# Tuning a nanobody against PyrI

A lone phenylalanine is the only aromatic residue at this site on PyrI, the regulatory subunit of bacterial aspartate carbamoyltransferase. Around it lie aliphatic side chains, lysines and partly polar loops.

Target: MINVSKLKKGIIIDHIEAGHGFEIYKELHLNDIDDVVVLLKNIPSKKMKQKDLIKIETDMQIDMTVLGLIDPNVTINFVKNGELCKKISLTLPTVVNGIMTCKNPRCITQYEDVKEIKFYLVNEEKKQYRCEYCDAYTTFIEET

Starting nanobody: EVQLVESGGGLVQAGGSLRLSCVASGIGANLNNMAWYRQPPGNERDWVATIAYSYIDYADSVKGRFTVSRDNAKNTLYLQMNSLEPEDTATYYCWDFQRDIWGQGTLVTVSS

The predicted pose of the binder on its target:
Amino acid sequence: MINVSKLKKGIIIDHIEAGHGFEIYKELHLNDIDDVVVLLKNIPSKKMKQKDLIKIETDMQIDMTVLGLIDPNVTINFVKNGELCKKISLTLPTVVNGIMTCKNPRCITQYEDVKEIKFYLVNEEKKQYRCEYCDAYTTFIEET
Amino acid sequence: EVQLVESGGGLVQAGGSLRLSCVASGIGANLNNMAWYRQPPGNERDWVATIAYSYIDYADSVKGRFTVSRDNAKNTLYLQMNSLEPEDTATYYCWDFQRDIWGQGTLVTVSS
């Protein structure tokens, strides 16, 4: 059993589907912060049998939009003074504004510098979104 | 040190519209991780909408009728409420969920 120090402050991303932790680490750009970050891979879980987990010791706000897109069932725990202050669960977002790009080569967004494109959820099972400009479907994560 | 103040509530007839505002002020104020909640009279606070960076989501009861948005230059979060129903009567609160800061609320009353 691997023991990891208790987080005094920051964010714990728990209940990550085993194997998804490194993708989340990359998409949150955790290599770019100076704070302590711990990624635990394939640890035991009562809820899931196995899970990944990320601990981030930071006072900064972290953009966690990608969590809802990659693994919508994760639990986000906010820790202050060594204690869990708040626990929230993300779900698959109804609208995503900005982080996704349209894959349709004929979309006007391919020819203009559109910085924020809204995508509307159209299929929860496939995590498919519809581009606001051309109505083409896309996903944040490529299908395997 | 960061403070949230809601405004724009009032009395409106069913089918009407209101736009609520939530202004963030103080050192370090931002709208990065925000949600709207509402508390109907005599009931618990219910989630309405979340806007966090690129993430936007709505409760089923308000989808298609309510739109959350923000203007970061004015440090103002908005809730556009259309096609209001009497069941939408509540005190509406904005919440910075990472900092755990609530506003004081603004009352919306929808008459039939």
């Amino acid at each position: 059993m691997i023991n990891v120090s208790k987080l005094k402050k920051g964010i714990i991303i728990d209940h990550i589907e085993a194997g998804h932790g490194f993708e989340i680490y990359k998409e949150l750009h955790l290599n770019d912060i100076d704070d302590v970050v711990v990624l635990l891979k394939n640890i035991p879980s009562k809820k899931m049998k196995q899970k990944d987990l990320i601990k981030i010791e930071t006072d900064m706000q972290i953009d966690m939009t990608v969590l809802g897109l990659i693994d919508p069932n994760v639990t986000i725990n906010f820790v202050k003074n060594g204690e869990l202050c708040k626990k929230i669960s993300l779900t698959l977002p109804t609208v995503v504004n900005g982080i996704m790009t349209c894959k349709n080569p004929r979309c006007i967004t391919q020819y203009e510098d559109v910085k924020e494109i809204k995508f509307y959820l159209v299929n929860e099972e496939k995590k498919q979104y519809r581009c606001e400009y051309c109505d083409a479907y896309t996903t944040f994560i490529e299908e395997t | 040190e960061v403070q949230l103040v809601e405004s724009g509530g009032g009395l409106v007839q069913a089918g009407g519209s209101l736009r609520l505002s939530c202004v963030a002020s103080g050192i370090g104020a931002n709208l990065n991780n925000m949600a709207w909640y509402r508390q109907p009279p005599g009931n618990e606070r219910d989630w309405v909408a979340t806007i966090a960076y690129s993430y936007i989501d709505y409760a089923d009861s308000v989808k298609g009728r309510f739109t959350v948005s923000r203007d970061n230059a004015k440090n103002t979060l908005y809730l556009q409420m259309n096609s209001l129903e009497p069941e939408d009567t509540a005190t509406y609160y904005c919440w910075d969920f990472q900092r755990d800061i609530w506003g004081q609320g603004t009352l919306v009353t929808v008459s039939s």

All structures here are predictions, and every verdict on binding is computed from their interfaces rather than measured. Numbering is sequential along each chain, not an antibody scheme. Each round makes one swap in the template, meaning the best binder so far.

## Round 1: Y53D

Binder Y53, in CDR2, rests against target loop residues I62 and D63. With aspartate there, predicted binding is weaker. The pose shifts and D53 hydrogen-bonds to target M64 and T65, but losing the ring and placing a negative charge near D63 probably cost more.

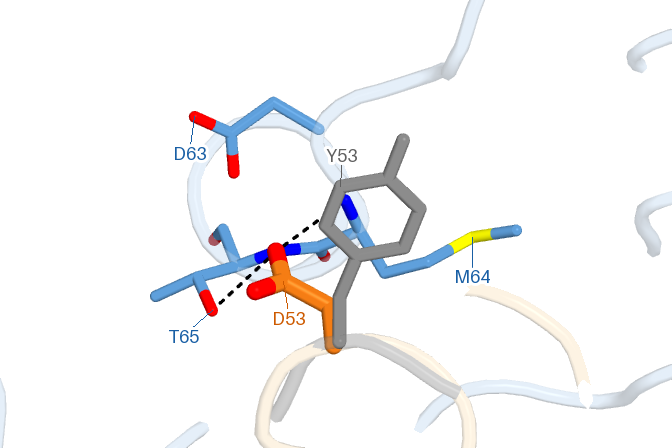
Y53D beside target D63, M64 and T65, with the old side chain (overlaid on the new pose) gray, the new one orange and the target blue. Dashes in these pictures mark polar contacts in a single prediction; some don't hold up in repeat predictions, and the text doesn't count them.

## Round 2: Y53R

The same tyrosine, next to target D63, becomes arginine. The calculation strongly disfavors this and finds no reliable placement for the binder. A complementary charge seems to be no substitute for the ring.

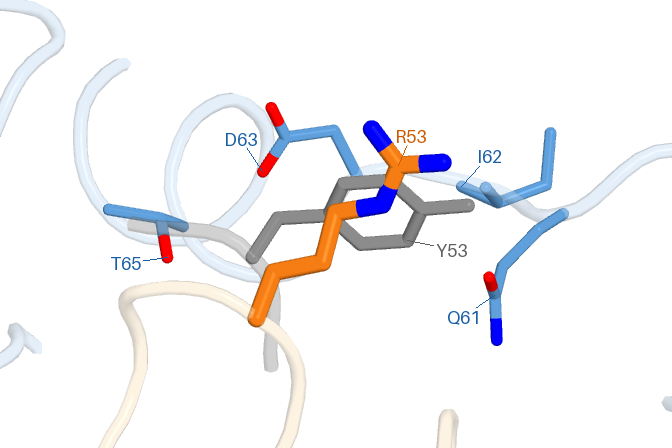
Y53R with target Q61, I62, D63 and T65.

## Round 3: I56M

CDR2 residue I56 touches target V95 and makes backbone hydrogen bonds with T94 and V95. Methionine gives a much poorer predicted binder. Those contacts survive and M56 also reaches target N97, but binder Y55 and D57 lose contacts with T91 and T94, respectively. Perhaps branched isoleucine holds this stretch in better shape.

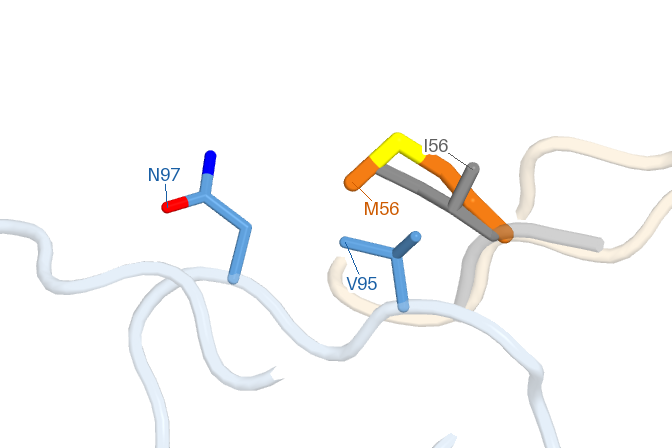
I56M with target V95 and N97.

## Round 4: D96I

In CDR3, D96 only grazes target Q61. Isoleucine makes predicted binding far weaker, with no dependable pose. So faint a contact cannot explain this; the aspartate may support the loop's own shape.

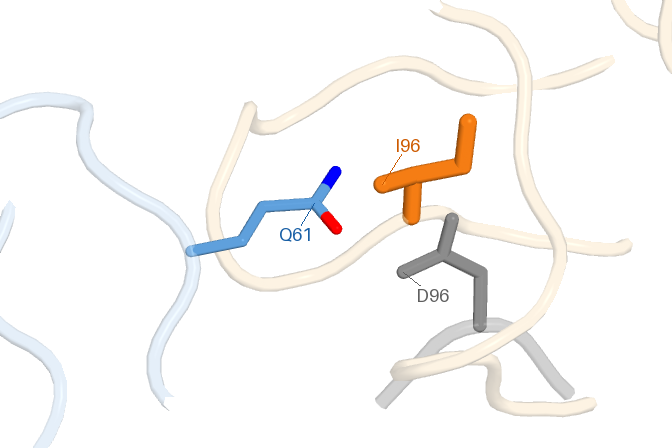
D96I with target Q61.

## Round 5: F97W

Binder F97, in CDR3, lies against F78, the target's phenylalanine, and I88, both on strands. Tryptophan is heavily disfavored by the calculation. It keeps both partners, and binder W95 gains contact with I88, so the contacts leave the drop unexplained.

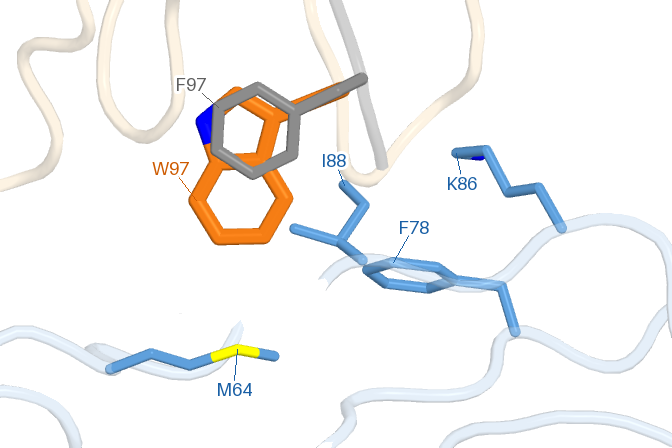
F97W among target M64, F78, K86 and I88.

## Round 6: D57T

At the end of CDR2, D57 hydrogen-bonds to target T91 and T94 and touches P93. The threonine variant is a better predicted binder and becomes the template.

T57 itself has no consistent partner, but the pose moves. Binder T50 now touches and hydrogen-bonds to target K86, and A52 meets I88, while A52 loses its bond to T65 and S54 its bonds to N97. Releasing the aspartate's hold may let the binder settle against the strands.

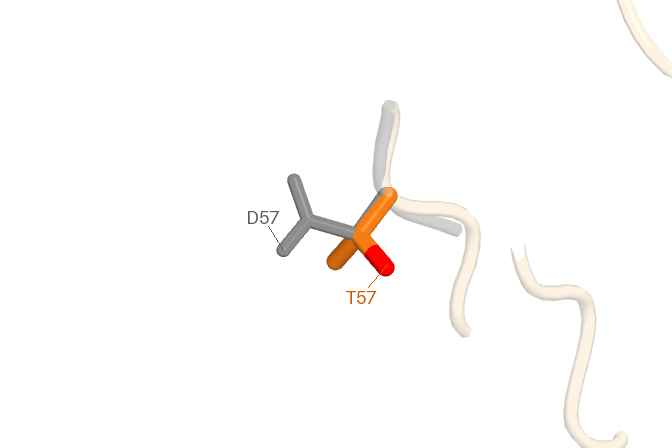
D57T, with the old binder overlaid on the new pose and no target residue close enough to draw.

## Round 7: S54I

In this template, CDR2 residue S54 hydrogen-bonds to target T65. Predicted binding is stronger with isoleucine, so the swap is carried forward. I54 nestles against T65 and P93, although binder R99 loses a backbone bond to K80. A compact nonpolar side chain plausibly suits the threonine methyl and proline ring better than a hydroxyl does.

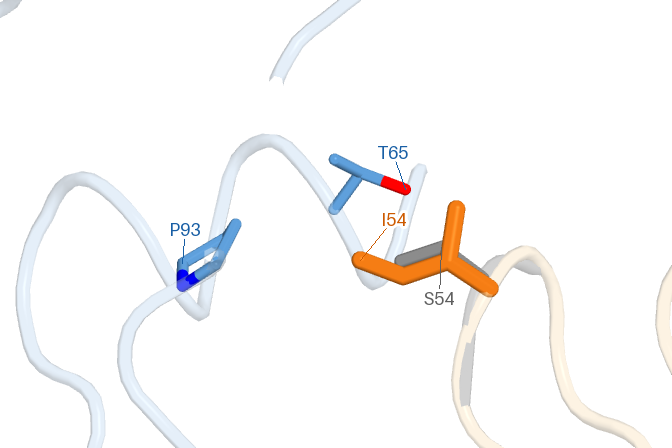
S54I with target T65 and P93.

## Round 8: F97W

Tryptophan returns on the updated template, where binder F97 touches target F78, K86 and I88. The result is a poorer predicted binder. W97 gains a backbone bond to K80 but lets go of I88, while binder W95 loses C85 and Q98 loses F78. The larger ring may fit this surface awkwardly.

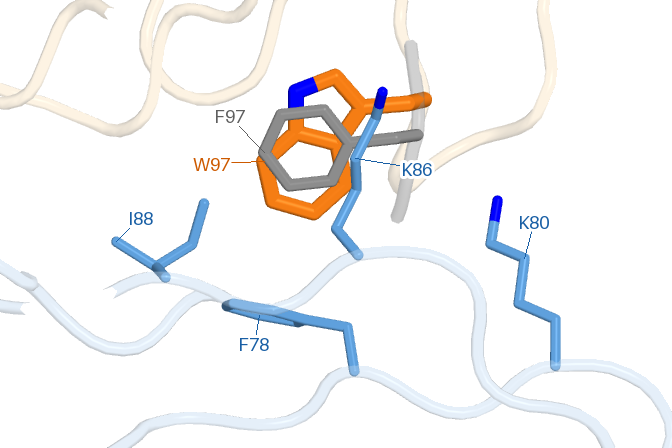
F97W with target F78, K80, K86 and I88.

## Round 9: Y55M

CDR2 residue Y55 lies against target M64, L90 and T91 and hydrogen-bonds to the T91 backbone. Methionine is sharply disfavored by the calculation, which settles on no trustworthy pose. A flexible thioether likely cannot replace a broad ring tipped with a hydroxyl.

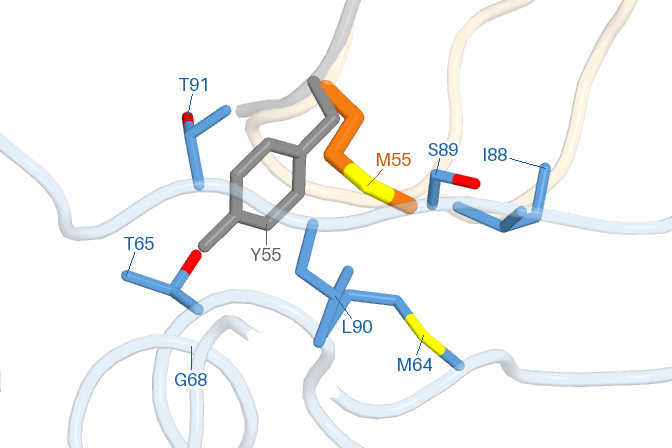
Y55M near target M64, T65, L90 and T91.

## Round 10: F97D

Aspartate replaces the binder ring that covers target F78, K86 and I88. Predicted binding is much weaker, and the binder's placement becomes uncertain. Despite the nearby lysine, a short charged group is presumably a poor match for this largely nonpolar patch.

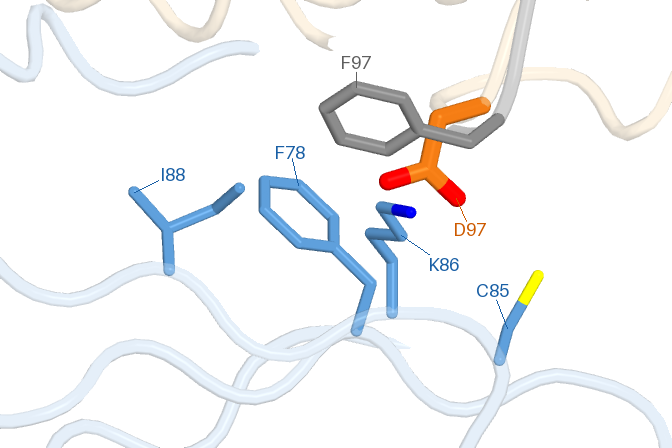
F97D near target F78, C85, K86 and I88.

## Round 11: Y53W

Binder Y53, now spanning target I62, D63 and M64, becomes tryptophan. Predicted binding is essentially unchanged, and the template keeps tyrosine. W53 retains those partners, adds Q61 and hydrogen-bonds to the I62 backbone, but binder Y55 loses its hold on T91. The gains and losses may cancel.

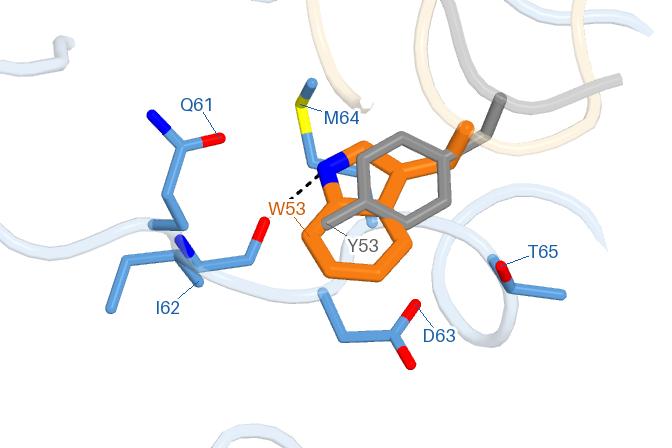
W53 from the Y53W swap along target Q61 to T65.

## Round 12: Y53A

Alanine removes the binder ring from target I62, D63 and M64. This makes a far poorer predicted binder. A53 just brushes M64 and T65, and binder Q98 slips off Q61. Since no charge is introduced, the lost surface coverage is the likely cause.

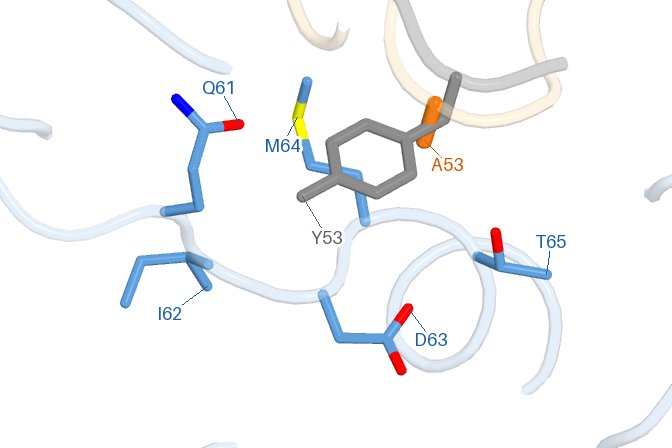
Y53A beside target Q61 to T65.

## Round 13: F97E

Glutamate, a longer acid than aspartate, takes the place of binder F97 against target F78, K86 and I88. The calculation disfavors it severely and yields no credible pose. Extra reach toward the lysine apparently does not make up for the missing ring.

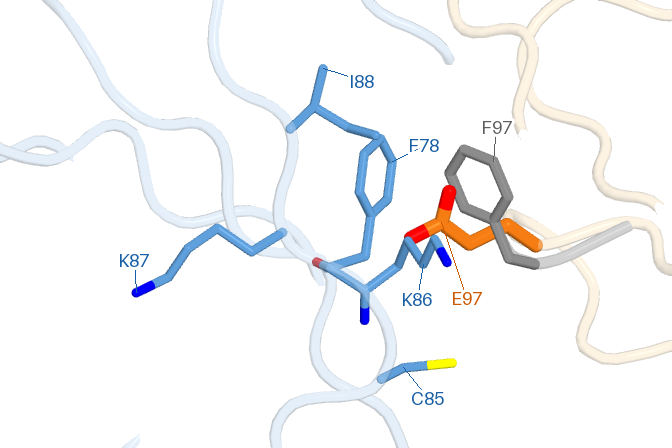
F97E near target F78, K86, K87 and I88.

## Round 14: I54F

Binder I54, against target T65 and P93, grows into phenylalanine. Predicted binding becomes far weaker. F54 keeps T65 but leaves P93 for V95 and N97, and binder Y55 trades its bond to the T91 backbone for bonds to M64 and T65. Size and shape seem to matter here as well as hydrophobicity.

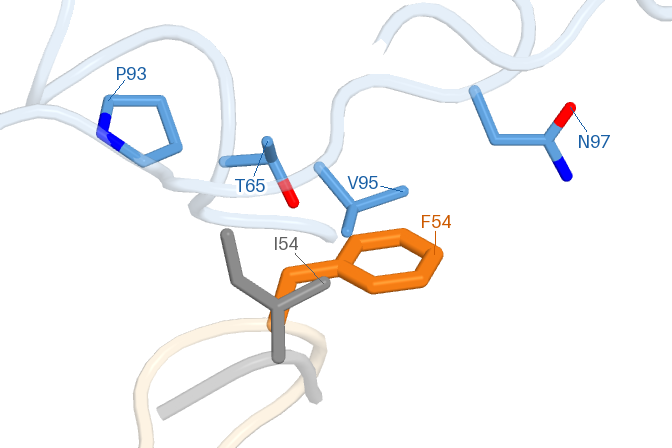
I54F with target T65, P93, V95 and N97.

## Round 15: Y53D

Aspartate is tried on the current template, where binder Y53 covers target I62, D63 and M64. Again it gives a poorer predicted binder. D53 sits near the like charge of D63, and binder N30 and Q98 lose contacts with Q61. Its hydrogen bond to the M64 backbone may explain why it suffers less than alanine.

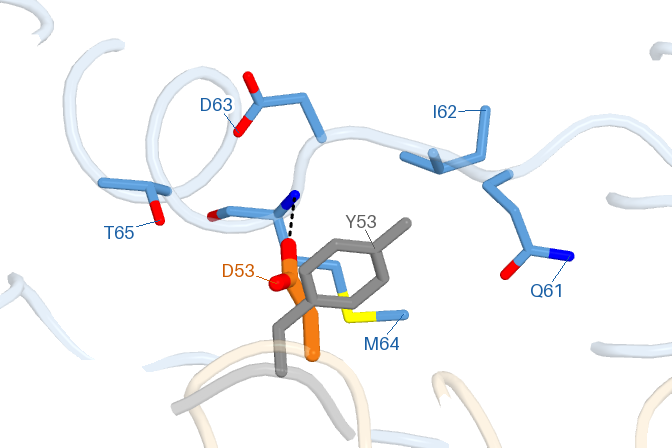
Y53D beside target Q61 to T65.

## Round 16: N32D

In CDR1, N32 hydrogen-bonds to target Q61. Aspartate, though nearly the same shape, is strongly disfavored by the calculation. D32 hardly reaches Q61, and binder Y55 loses M64 and T91. Exchanging an amide that can donate hydrogen bonds for a charged acceptor may unsettle the interface.

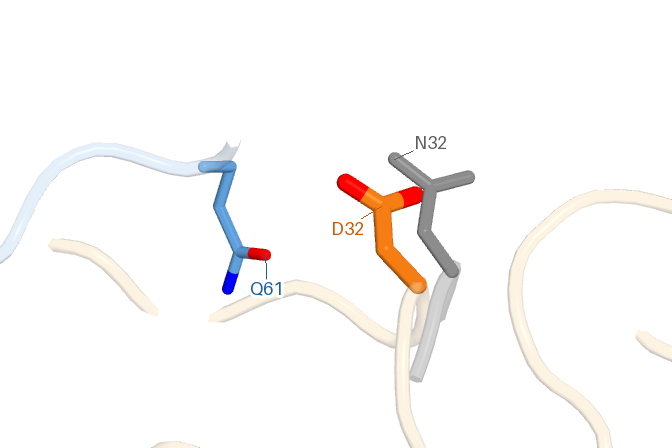
N32D with target Q61.

## Round 17: Y55N

Asparagine replaces binder Y55, which touches target M64, L90 and T91. The variant is a much poorer predicted binder. N55 preserves the T91 backbone bond and the L90 contact, but no longer lies against M64 or T91. Together with the methionine result, this suggests the ring's breadth matters.

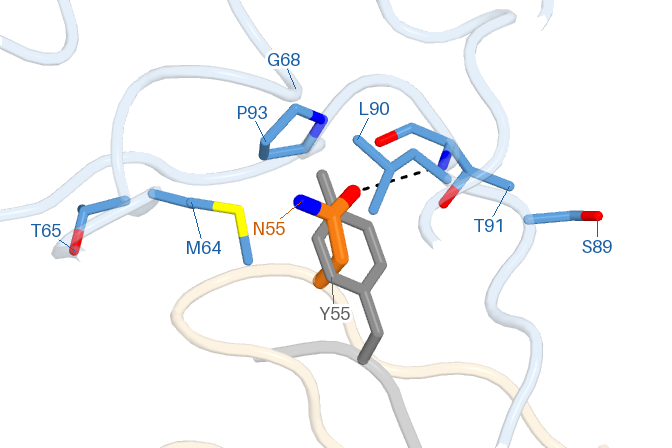
Y55N near target M64, T65, L90 and T91.

## Round 18: A52F

CDR2 residue A52 touches only target I88. Phenylalanine is favored by the calculation and joins the template. F52 reaches M64, I76, F78, I88 and L90, probably filling a hydrophobic hollow that alanine leaves open. Its neighbors adjust: binder Y53 and Y55 gain bonds to the I62 and T65 backbones, respectively, while I54 loses P93.

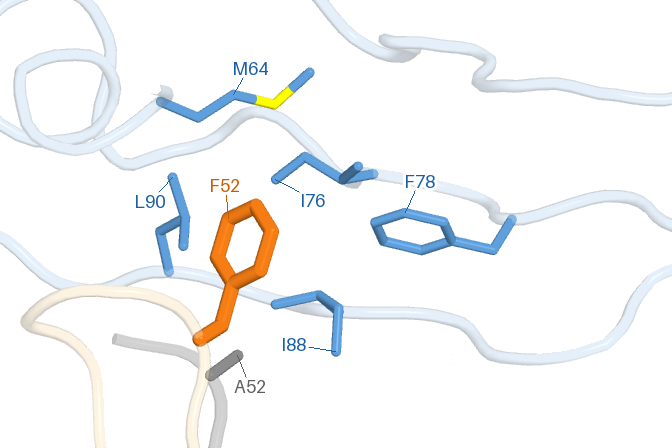
A52F among target M64, I76, F78, I88 and L90.

## The resulting design

The best design overall carries A52F+S54I+D57T. It is a far better predicted binder than the start, and its interface is modelled with confidence.

Final nanobody: EVQLVESGGGLVQAGGSLRLSCVASGIGANLNNMAWYRQPPGNERDWVATIFYIYITYADSVKGRFTVSRDNAKNTLYLQMNSLEPEDTATYYCWDFQRDIWGQGTLVTVSS

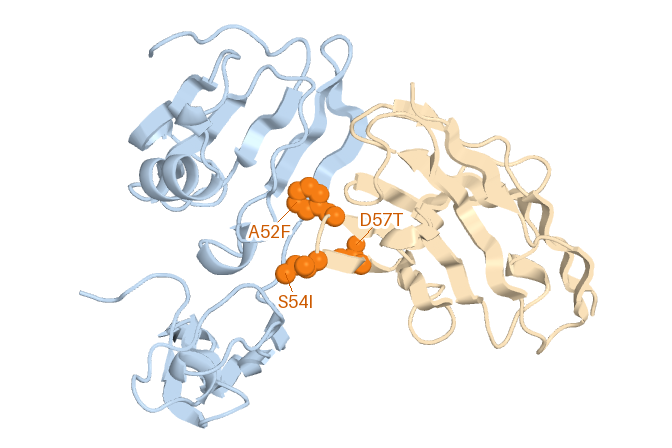
The final complex, with the target pale blue, the binder pale orange and the side chains that differ from the start as orange spheres.

## What this target wants

The predictions favor aromatic coverage of the nonpolar surface around target F78 and I88, with phenylalanine at binder positions 52 and 97. Beside that core they favor tyrosine or tryptophan at 53, along the target loop around D63, compact isoleucine at 54 against T65, and tyrosine at 55 against L90. Threonine is preferred to aspartate at 57, even without a steady contact.

Polar contacts line the edge of the final model. Binder N30 hydrogen-bonds to target Q61, Q98 to the M60 backbone, and Y37 and T50 to K86, while D100 forms a salt bridge with K80. Binder W95 leans on C85 and K86. None of these positions was varied, so their individual worth is unknown.

The calculations argue against charge or alanine at 53, acids at 97, methionine or asparagine at 55, and oversized rings at 54 and 97. They also favor keeping N32, I56 and D96 over the replacements tried. Added bulk is predicted to pay where there is a nonpolar hollow to fill, as at 52.